# Nanobody substitutions against a DUF309 protein

The target was a DUF309 domain-containing protein from Pirellulaceae, possibly a single domain of it.

Target sequence: MAEDTARYEPALPFPPYAYVPGLFSRPEAAFEGNTPEQSFRYGVDLFNHGFYWEAHEAWESAWIAHGRAGEQADLLKGLIHLAACGVKARQRSLHGIEAHAGKAIVLFENVGEDLGMTSLRSLTEQVKKVRETPSRYLRELQENVVIVFDFRIELSRG

Starting nanobody, numbered sequentially along the chain: EVQLVESGGGLVQTGGSLRLSCTASGSTVRIDAMGWYRQVPGTQYELVAGITSEGSTVYEDSVKGRFTISRDNAKNTLYLQMNSLKPEDTGMYYCAGFSDELFTTSWGQGTQVTVSS

Structure prediction before any mutation:
């Protein structure tokens, strides 16, 4: 797993630890992007570094800015569900992992383009593996930041 | 709409005990993880104890061995047994529940715990 992959929004700092509702204290809020594109890219950085609650917040902001409709909004909604998978894995919820992975897959499969992703199809195949064996992604409690997934989201240049 | 109602707070002397309860009422959405948080004036909310639906628990270091979190899923009720209370345990205690389907946090209105020397 690549821990030092290039960040797409390096000027936006991470919070001091990742929030897992009901299991850890809430940190100070993550910084917000000034545009939907910045929020999208910051969400990818957060997701890739194990800040799943914060990734969902960034992507929800972008999703709202896109009016909750269209292919970009569907991609963002799928990513929101994928971030939710990470939170549910931290909460040790097998049914939550499986349910959110399923919703993400449906949304990703309805998007006909990569929309800035290197390969949405490749990401979708990874999320199918998460749905098929959710127990593989459970982690021990009491850790501040835990990278749950053995894959990362990659954006294309340009 | 889910409402969380806390009870069991109060004034107690150092070394005493309290048992907090939190009951979900209204629409019954499955609540996956639940926790007790507290706020001391001038600070952020901090987790006191959390429990997953499967019964795995976490505790803030300062309360380990003194507080016990538990839940009764059939009653949608969360408990916090607080023993060997200290003045630094004084604060407003909030129950929080995290809906599986809504991916949102529901909070109670809080119950005050005051530990006198």
């Amino acid at each position: 797993m690549a821990e030092d992959t290039a960040r797409y929004e390096p000027a936006l700092p991470f919070p001091p630890y990742a929030y897992v509702p009901g299991l850890f204290s809430r940190p100070e809020a993550a910084f917000e992007g000034n545009t939907p594109e910045q929020s999208f890219r910051y969400g990818v950085d957060l997701f890739n570094h194990g800040f799943y609650w914060e990734a969902h917040e960034a992507w929800e902001s972008a999703w709202i800015a896109h009016g909750r409709a269209g292919e970009q909004a569907d991609l963002l909604k799928g990513l929101i569900h994928l971030a939710a998978c990470g939170v549910k894995a931290r909460q040790r919820s097998l049914h939550g992992i499986e349910a959110h992975a399923g919703k993400a897959i449906v949304l990703f499969e309805n998007v006909g383009e990569d929309l800035g992703m290197t390969s949405l199809r490749s990401l979708t195949e990874q999320v199918k593996k998460v749905r098929e064996t959710p127990s593989r992604y459970l982690r021990e409690l009491q850790e501040n930041v835990v990278i749950v997934f053995d894959f990362r989201i990659e954006l294309s240049r340009g | 709409e889910v409402q969380l109602v806390e009870s069991g707070g109060g004034l107690v002397q150092t070394g005493g005990s309290l048992r907090l309860s939190c009951t979900a009422s209204g629409s019954t959405v499955r609540i996956d993880a639940m926790g007790w948080y507290r706020q001391v004036p001038g600070t952020q909310y901090e987790l006191v104890a959390g429990i997953t639906s499967e019964g795995s628990t976490v505790y803030e270091d300062s309360v380990k061995g003194r507080f016990t979190i538990s839940r009764d899923n059939a009653k949608n009720t969360l408990y916090l047994q607080m023993n060997s209370l200290k003045p630094e345990d004084t604060g407003m205690y909030y129950c929080a529940g995290f809906s599986d389907e809504l991916f949102t946090t529901s909070w109670g209105q809080g119950t005050q715990v005051t530990v006198s020397s």

All structures and changes in binding described here were predicted by computation, and none was observed in an experiment.

## CDR2 beside Leu141

Candidate 1 introduced S56R into the starting nanobody, which served as the first parent, and was expected to be a much weaker binder. The binder's Ser56, in CDR2, had rested against Leu141 in a target loop. With arginine there, the complex could not be placed reliably. A long, positive side chain may have been awkward near the target's Arg92, but there were no dependable contacts to test that idea.

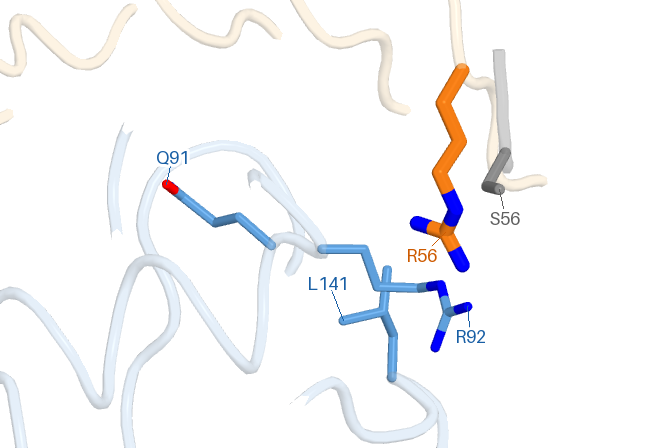
S56R beside the target's Gln91, Arg92 and Leu141, with the old side chain in gray, the new one in orange and target residues in blue. Dashes in these pictures mark polar contacts in a single prediction; the text follows the consensus of the predictions, so the two can differ.

## CDR1 and CDR3 around Lys88 and Pro21

Candidate 2 combined G35V in CDR1 with D100E in CDR3, and it too was expected to bind much more weakly. The binder's Gly35 had only grazed the target's Gly22, while Asp100 had formed a salt bridge with Lys88 and a hydrogen bond with His95. No trustworthy arrangement emerged for the variant. Both substitutions added bulk, and this pair could not show which mattered.

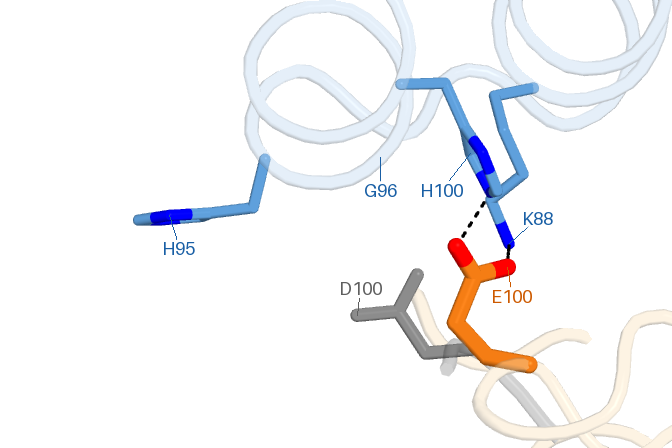
D100E among the target's Lys88, His95, Gly96 and His100.

With D32E and F98Y, candidate 3 was predicted to be a far weaker binder than the parent. Asp32 in CDR1 had paired with the target's Lys88 and hydrogen-bonded to Ser93, and Phe98 in CDR3 had lain against Pro21. The variant's position on the target was uncertain. Both changes look conservative, but an extra methylene moves a charge, and a tyrosine hydroxyl needs room and a polar partner. Either could have been responsible.

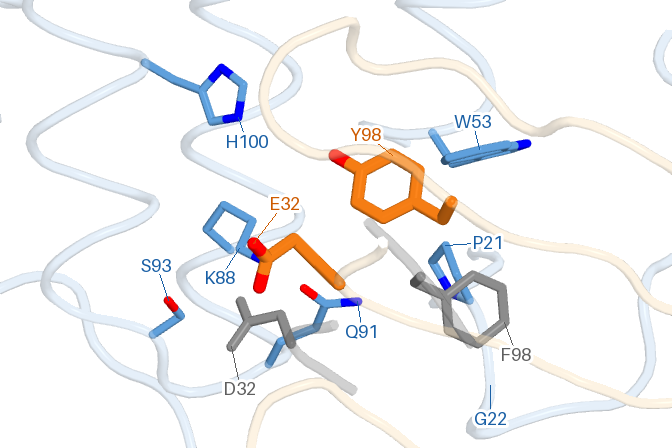
D32E and F98Y, with target residues including Pro21, Lys88 and Ser93.

Candidate 4 carried V58P and F98L and was expected to be a weaker binder. The parent's Val58, in CDR2, had made a nonpolar contact with the target's Leu141, as Phe98 had with Pro21. Again the binding geometry was unresolved. Proline removes a backbone hydrogen-bond donor and can distort a strand, making it a plausible cause, although the leucine could not be excluded.

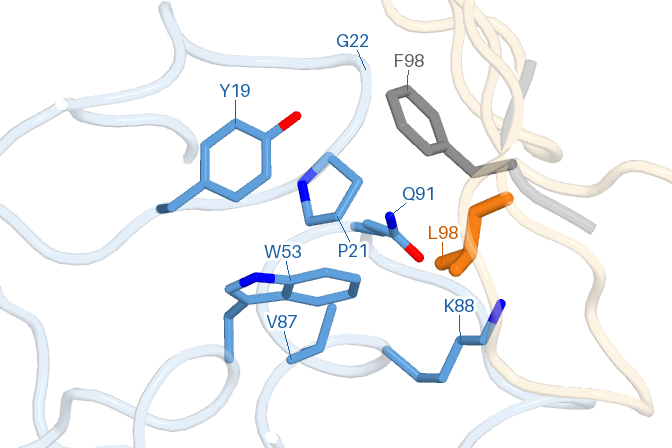
F98L near the target's Tyr19, Pro21, Gly22 and Trp53.

Candidate 5 made the single substitution D32F, and a much weaker binder was predicted. Phenylalanine could supply neither the charge that the binder's Asp32 had offered the target's Lys88 nor the oxygen it had offered Ser93. No credible placement was found, which suggested that this polar spot was poorly suited to a large hydrophobic ring.

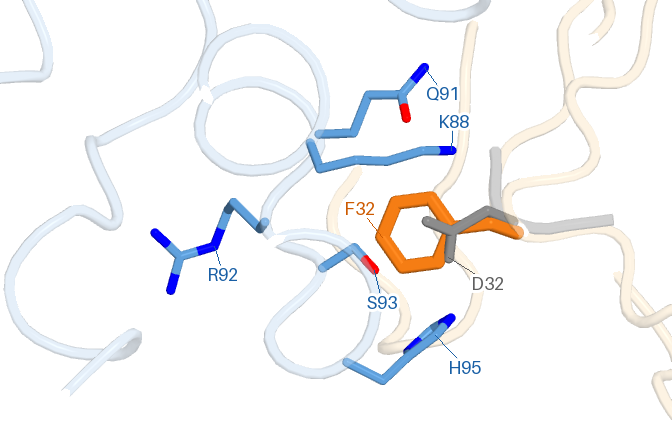
D32F laid onto the parent's pose, near the target's Lys88, Arg92, Ser93 and His95.

D100E on its own gave candidate 6, expected to be a much weaker binder. Glutamate kept the charge with which the binder's Asp100 had engaged the target's Lys88, yet the complex was again poorly defined. Side-chain length therefore seemed to matter beside Lys88 and His95. This substitution was enough to account for candidate 2, leaving the effect of G35V unknown. The starting nanobody remained the parent.

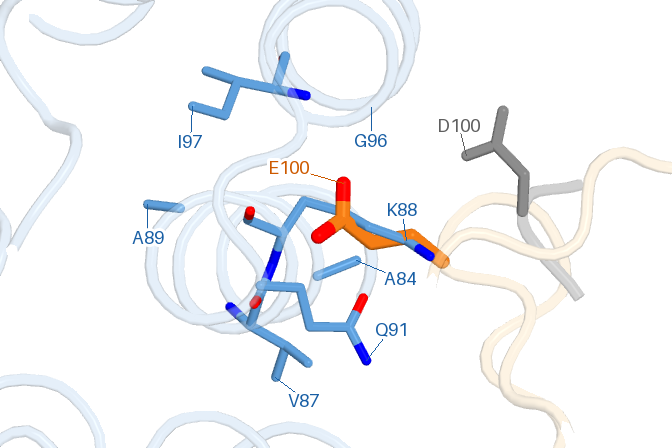
D100E laid onto the parent's pose, near the target's Val87, Lys88, Gln91 and Gly96.

## The Gly22 and Arg92 loops and the neighboring helices

Candidate 7 paired A33T in CDR1 with E54D in CDR2 and was expected to be a stronger binder. The binder's Ala33 had touched the target's Gln91, whereas the larger threonine also reached Gly22 and Leu23, spanning a helix and a loop. Asp54 preserved the packing and salt bridge that Glu54 had made with the target's Arg92. Elsewhere, the binder's Asp100 gained a backbone hydrogen bond to the target's His100. The pair did not reveal each substitution's share, and both were carried forward in the new parent.

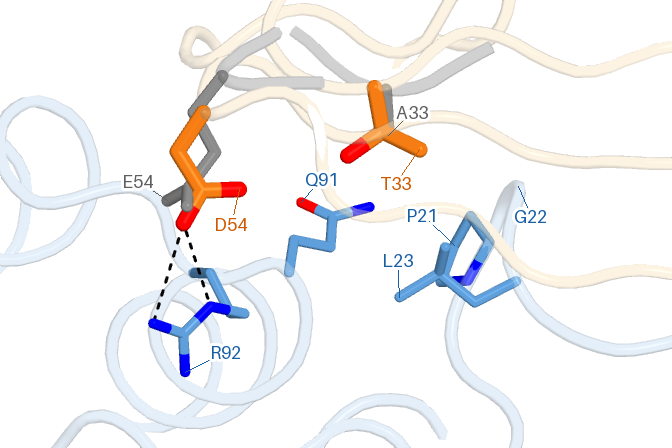
A33T and E54D with the target's Gly22, Leu23, Gln91 and Arg92.

For candidate 8, S53T and F98L left the expected binding about unchanged. The binder's Ser53, in CDR2, had only skimmed the target's Arg92 and Ser93, and threonine made no lasting contact. Leu98 kept the contact with Pro21 but not the one Phe98 had with Gly22, while Asp100 settled against His95. Leucine thus seemed tolerable here, which pointed toward proline as the problem in candidate 4, albeit in a different parent. Neither substitution was kept.

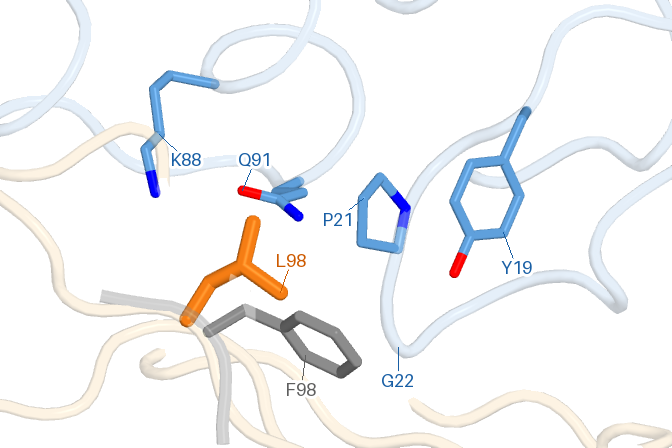
F98L beside the target's Tyr19, Pro21 and Gly22.

Candidate 9, with D54Q and F103N, was expected to be a far weaker binder. Neutral Gln54 lost the salt bridge to the target's Arg92. In CDR3, Phe103 had nestled among the target's Trp53, His56, Ala84 and Val87, a largely aromatic and nonpolar patch, but the small, polar asparagine only brushed His49, Val145 and Ile147. The nanobody shifted, and its Arg30 and Asp32 lost their partners too. Removing a hydrophobic anchor and a charge pair together probably explained the drop.

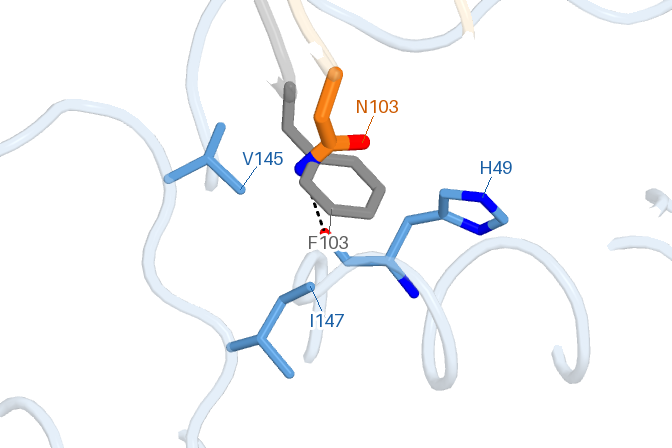
F103N with the parent laid onto the new pose, near the target's His49, Val145 and Ile147.

Candidate 10 tried S56R in the current parent and was expected to bind about equally well. Like serine, the binder's Arg56 touched the target's Leu141. It also formed a salt bridge with Glu140, but lay against the like-charged Arg92, and Phe98 lost contact with Gly22. Attraction and repulsion may have cancelled, and the parent was retained. The contrast with candidate 1 showed that a substitution's predicted effect can depend on the surrounding sequence.

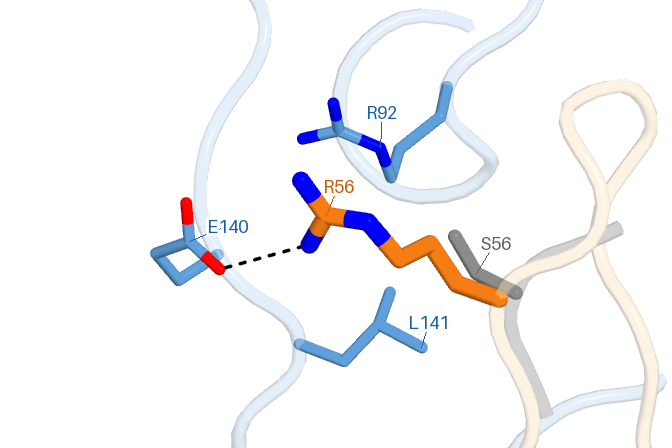
S56R among the target's Arg92, Glu140 and Leu141.

## Along CDR1 and CDR3

T104R, in candidate 11, produced neither a stronger nor a weaker binder in prediction. Neither threonine nor arginine at this CDR3 position held a contact with the target. Elsewhere, the binder's Phe98 traded Gly22 for Trp53 and Gln91, and Asp100 moved against Lys88, while Arg30 and Asp32 lost packing with His95 and Ser93. These indirect changes apparently balanced, and the substitution was set aside.

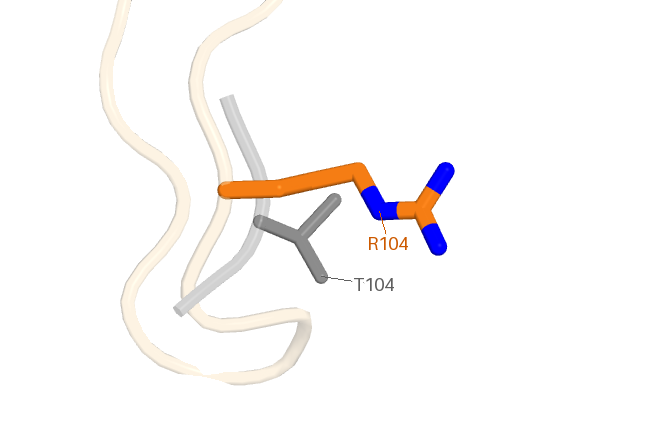
T104R, with no target residue close enough to be drawn.

Candidate 12 brought together R30K and L102W and was expected to be a weaker binder. Arg30 in CDR1 had lain against the target's His95 and hydrogen-bonded to it; lysine kept the charge but neither interaction. Leu102 in CDR3 had been marginally near the target's Lys77, and tryptophan found no steady partner. Despite added contacts from Phe98 and Asp100, the binder's framework residue Leu47 lost its backbone hydrogen bond to Ser25, and Asp32 and Val58 lost some packing. Arginine's flat guanidinium group may suit histidine better than lysine's amine, but the two substitutions were not separated.

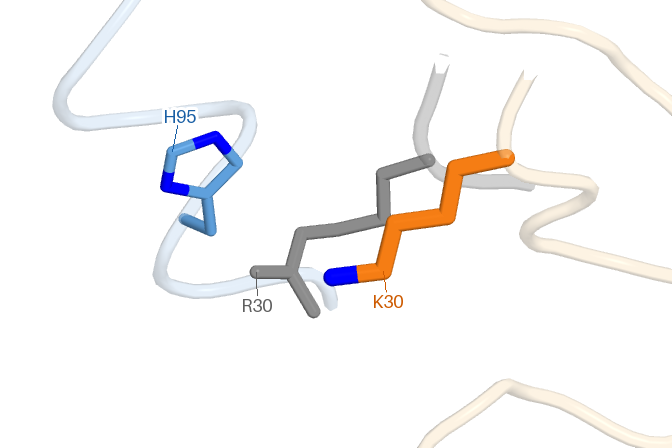
R30K beside the target's His95.

Candidate 13 made the reversion T33A, and the expected result was a weaker binder. Alanine still touched the target's Leu23 and Gln91 but no longer reached Gly22. The binder's Tyr37 and Phe98 also lost their packing with Gly22, and Ser99 lost a backbone hydrogen bond to Lys88. New Phe98 contacts with Trp53, Lys88 and Gln91 did not compensate. Because Asp54 stayed in place, this comparison isolated a contribution from Thr33, which probably helped seat the nanobody against the Gly22 loop.

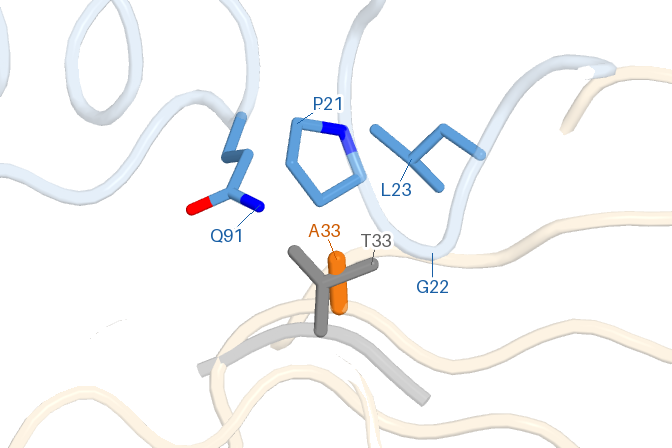
T33A near the target's Pro21, Gly22, Leu23 and Gln91.

L102P was the sole substitution in candidate 14, which was expected to be a stronger binder. Proline made no steady target contact, giving up leucine's faint approach to Lys77. The gains appeared in its neighbors: the binder's Asp100 now pressed against the target's Lys88, and Phe103 extended its contacts to Lys88 and His100. Proline restricts the backbone and may have held CDR3 in a suitable shape, something the tryptophan of candidate 12 would not do. This candidate became the parent.

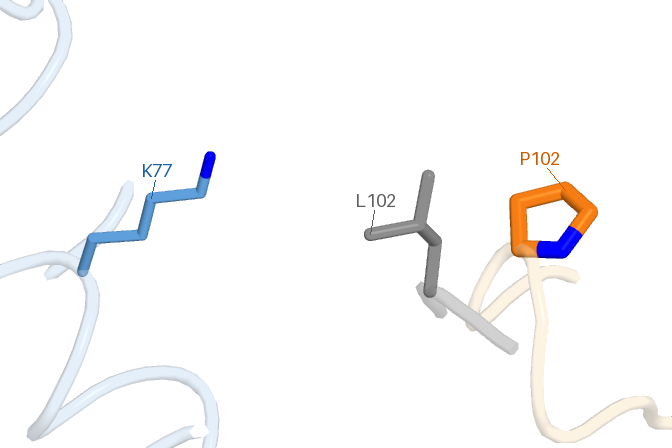
L102P with the target's Lys77.

## CDR2 between Arg92 and Leu141

Candidate 15 added S56E and S99W to this parent and was predicted to be a weaker binder. The binder's Glu56 gave up serine's close fit against the target's Leu141, only grazing it and Arg92, and formed no salt bridge. In CDR3, Trp99 kept the backbone hydrogen bond that Ser99 had made with Lys88, but its large ring added no contact. The poorer fit at position 56 was a possible cause, though the tryptophan might also have carried a cost.

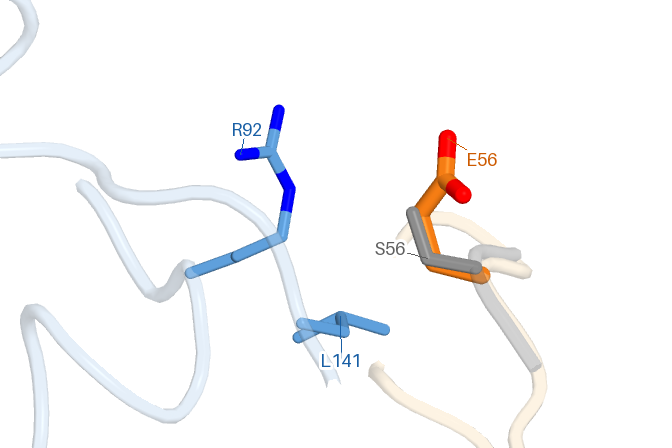
S56E beside the target's Arg92 and Leu141.

A weaker binder was also expected from D54N, in candidate 16. Asparagine is close to aspartate in size but has no charge, and the binder's salt bridge with the target's Arg92 dwindled to a glancing contact. Both acids tried at position 54 had formed this bridge and neither amide had, so negative charge appeared to be the important property.

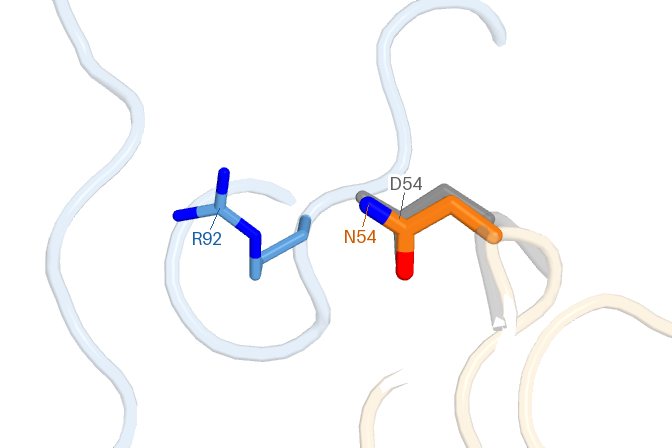
D54N next to the target's Arg92.

Candidate 17 contained T57D and V58F and was expected to be a much weaker binder. The binder's Thr57 had been at the fringe of the target's Leu141, and aspartate made no stable contact. Val58 had fitted against both Leu23 and Leu141, whereas phenylalanine left them for Gln142. The ring was probably too large for that hydrophobic space, although the added charge at position 57 could have contributed.

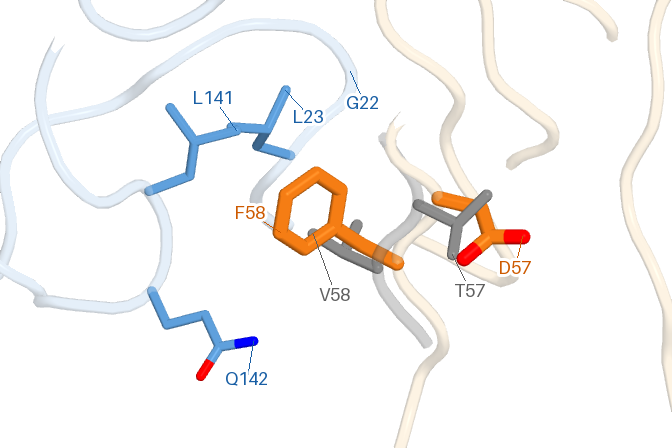
T57D and V58F near the target's Gly22, Leu23, Leu141 and Gln142.

## The whole interface

Candidate 14 was the best design overall, carrying A33T, E54D and L102P. It was expected to be a much stronger binder than the starting nanobody, with moderate confidence in its modelled interface.

Final sequence: EVQLVESGGGLVQTGGSLRLSCTASGSTVRIDTMGWYRQVPGTQYELVAGITSDGSTVYEDSVKGRFTISRDNAKNTLYLQMNSLKPEDTGMYYCAGFSDEPFTTSWGQGTQVTVSS

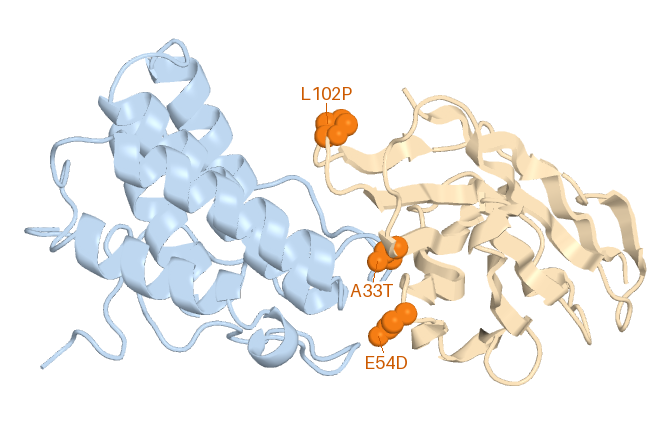
The final complex, with the target in pale blue, the binder in pale orange and the side chains that differ from the start as orange spheres.

On the target's helices, the predictions favored a large hydrophobic side chain at binder position 103, where phenylalanine met Trp53, His56, Ala84 and Val87. They favored a short acid at position 100 for the target's Lys88, and proline at 102, apparently for loop shape. The binder's Glu101 also paired with Lys103, though it was never varied.

Along the target's loops, they favored threonine at binder position 33 against Gly22 and Leu23, an acid at 54 for Arg92, and aspartate at 32 beside Ser93. With less direct evidence, they supported keeping Val58 between Leu23 and Leu141, a small Ser56 beside Leu141, a hydrophobic residue at 98 against Pro21, and Arg30 by His95. The binder's untested framework residues Tyr37, Gln44 and Leu47 held the target's stretch from Gly22 to Glu28.

The clearest things to avoid were lengthening the binder's Asp100, putting an aromatic ring at 32, neutralizing 54 and shrinking Thr33. Proline or phenylalanine at 58 and a small polar residue at 103 also looked unfavorable, though each was tried only in a pair. Overall, the predictions favored well-placed acids and closely fitting side chains over added bulk.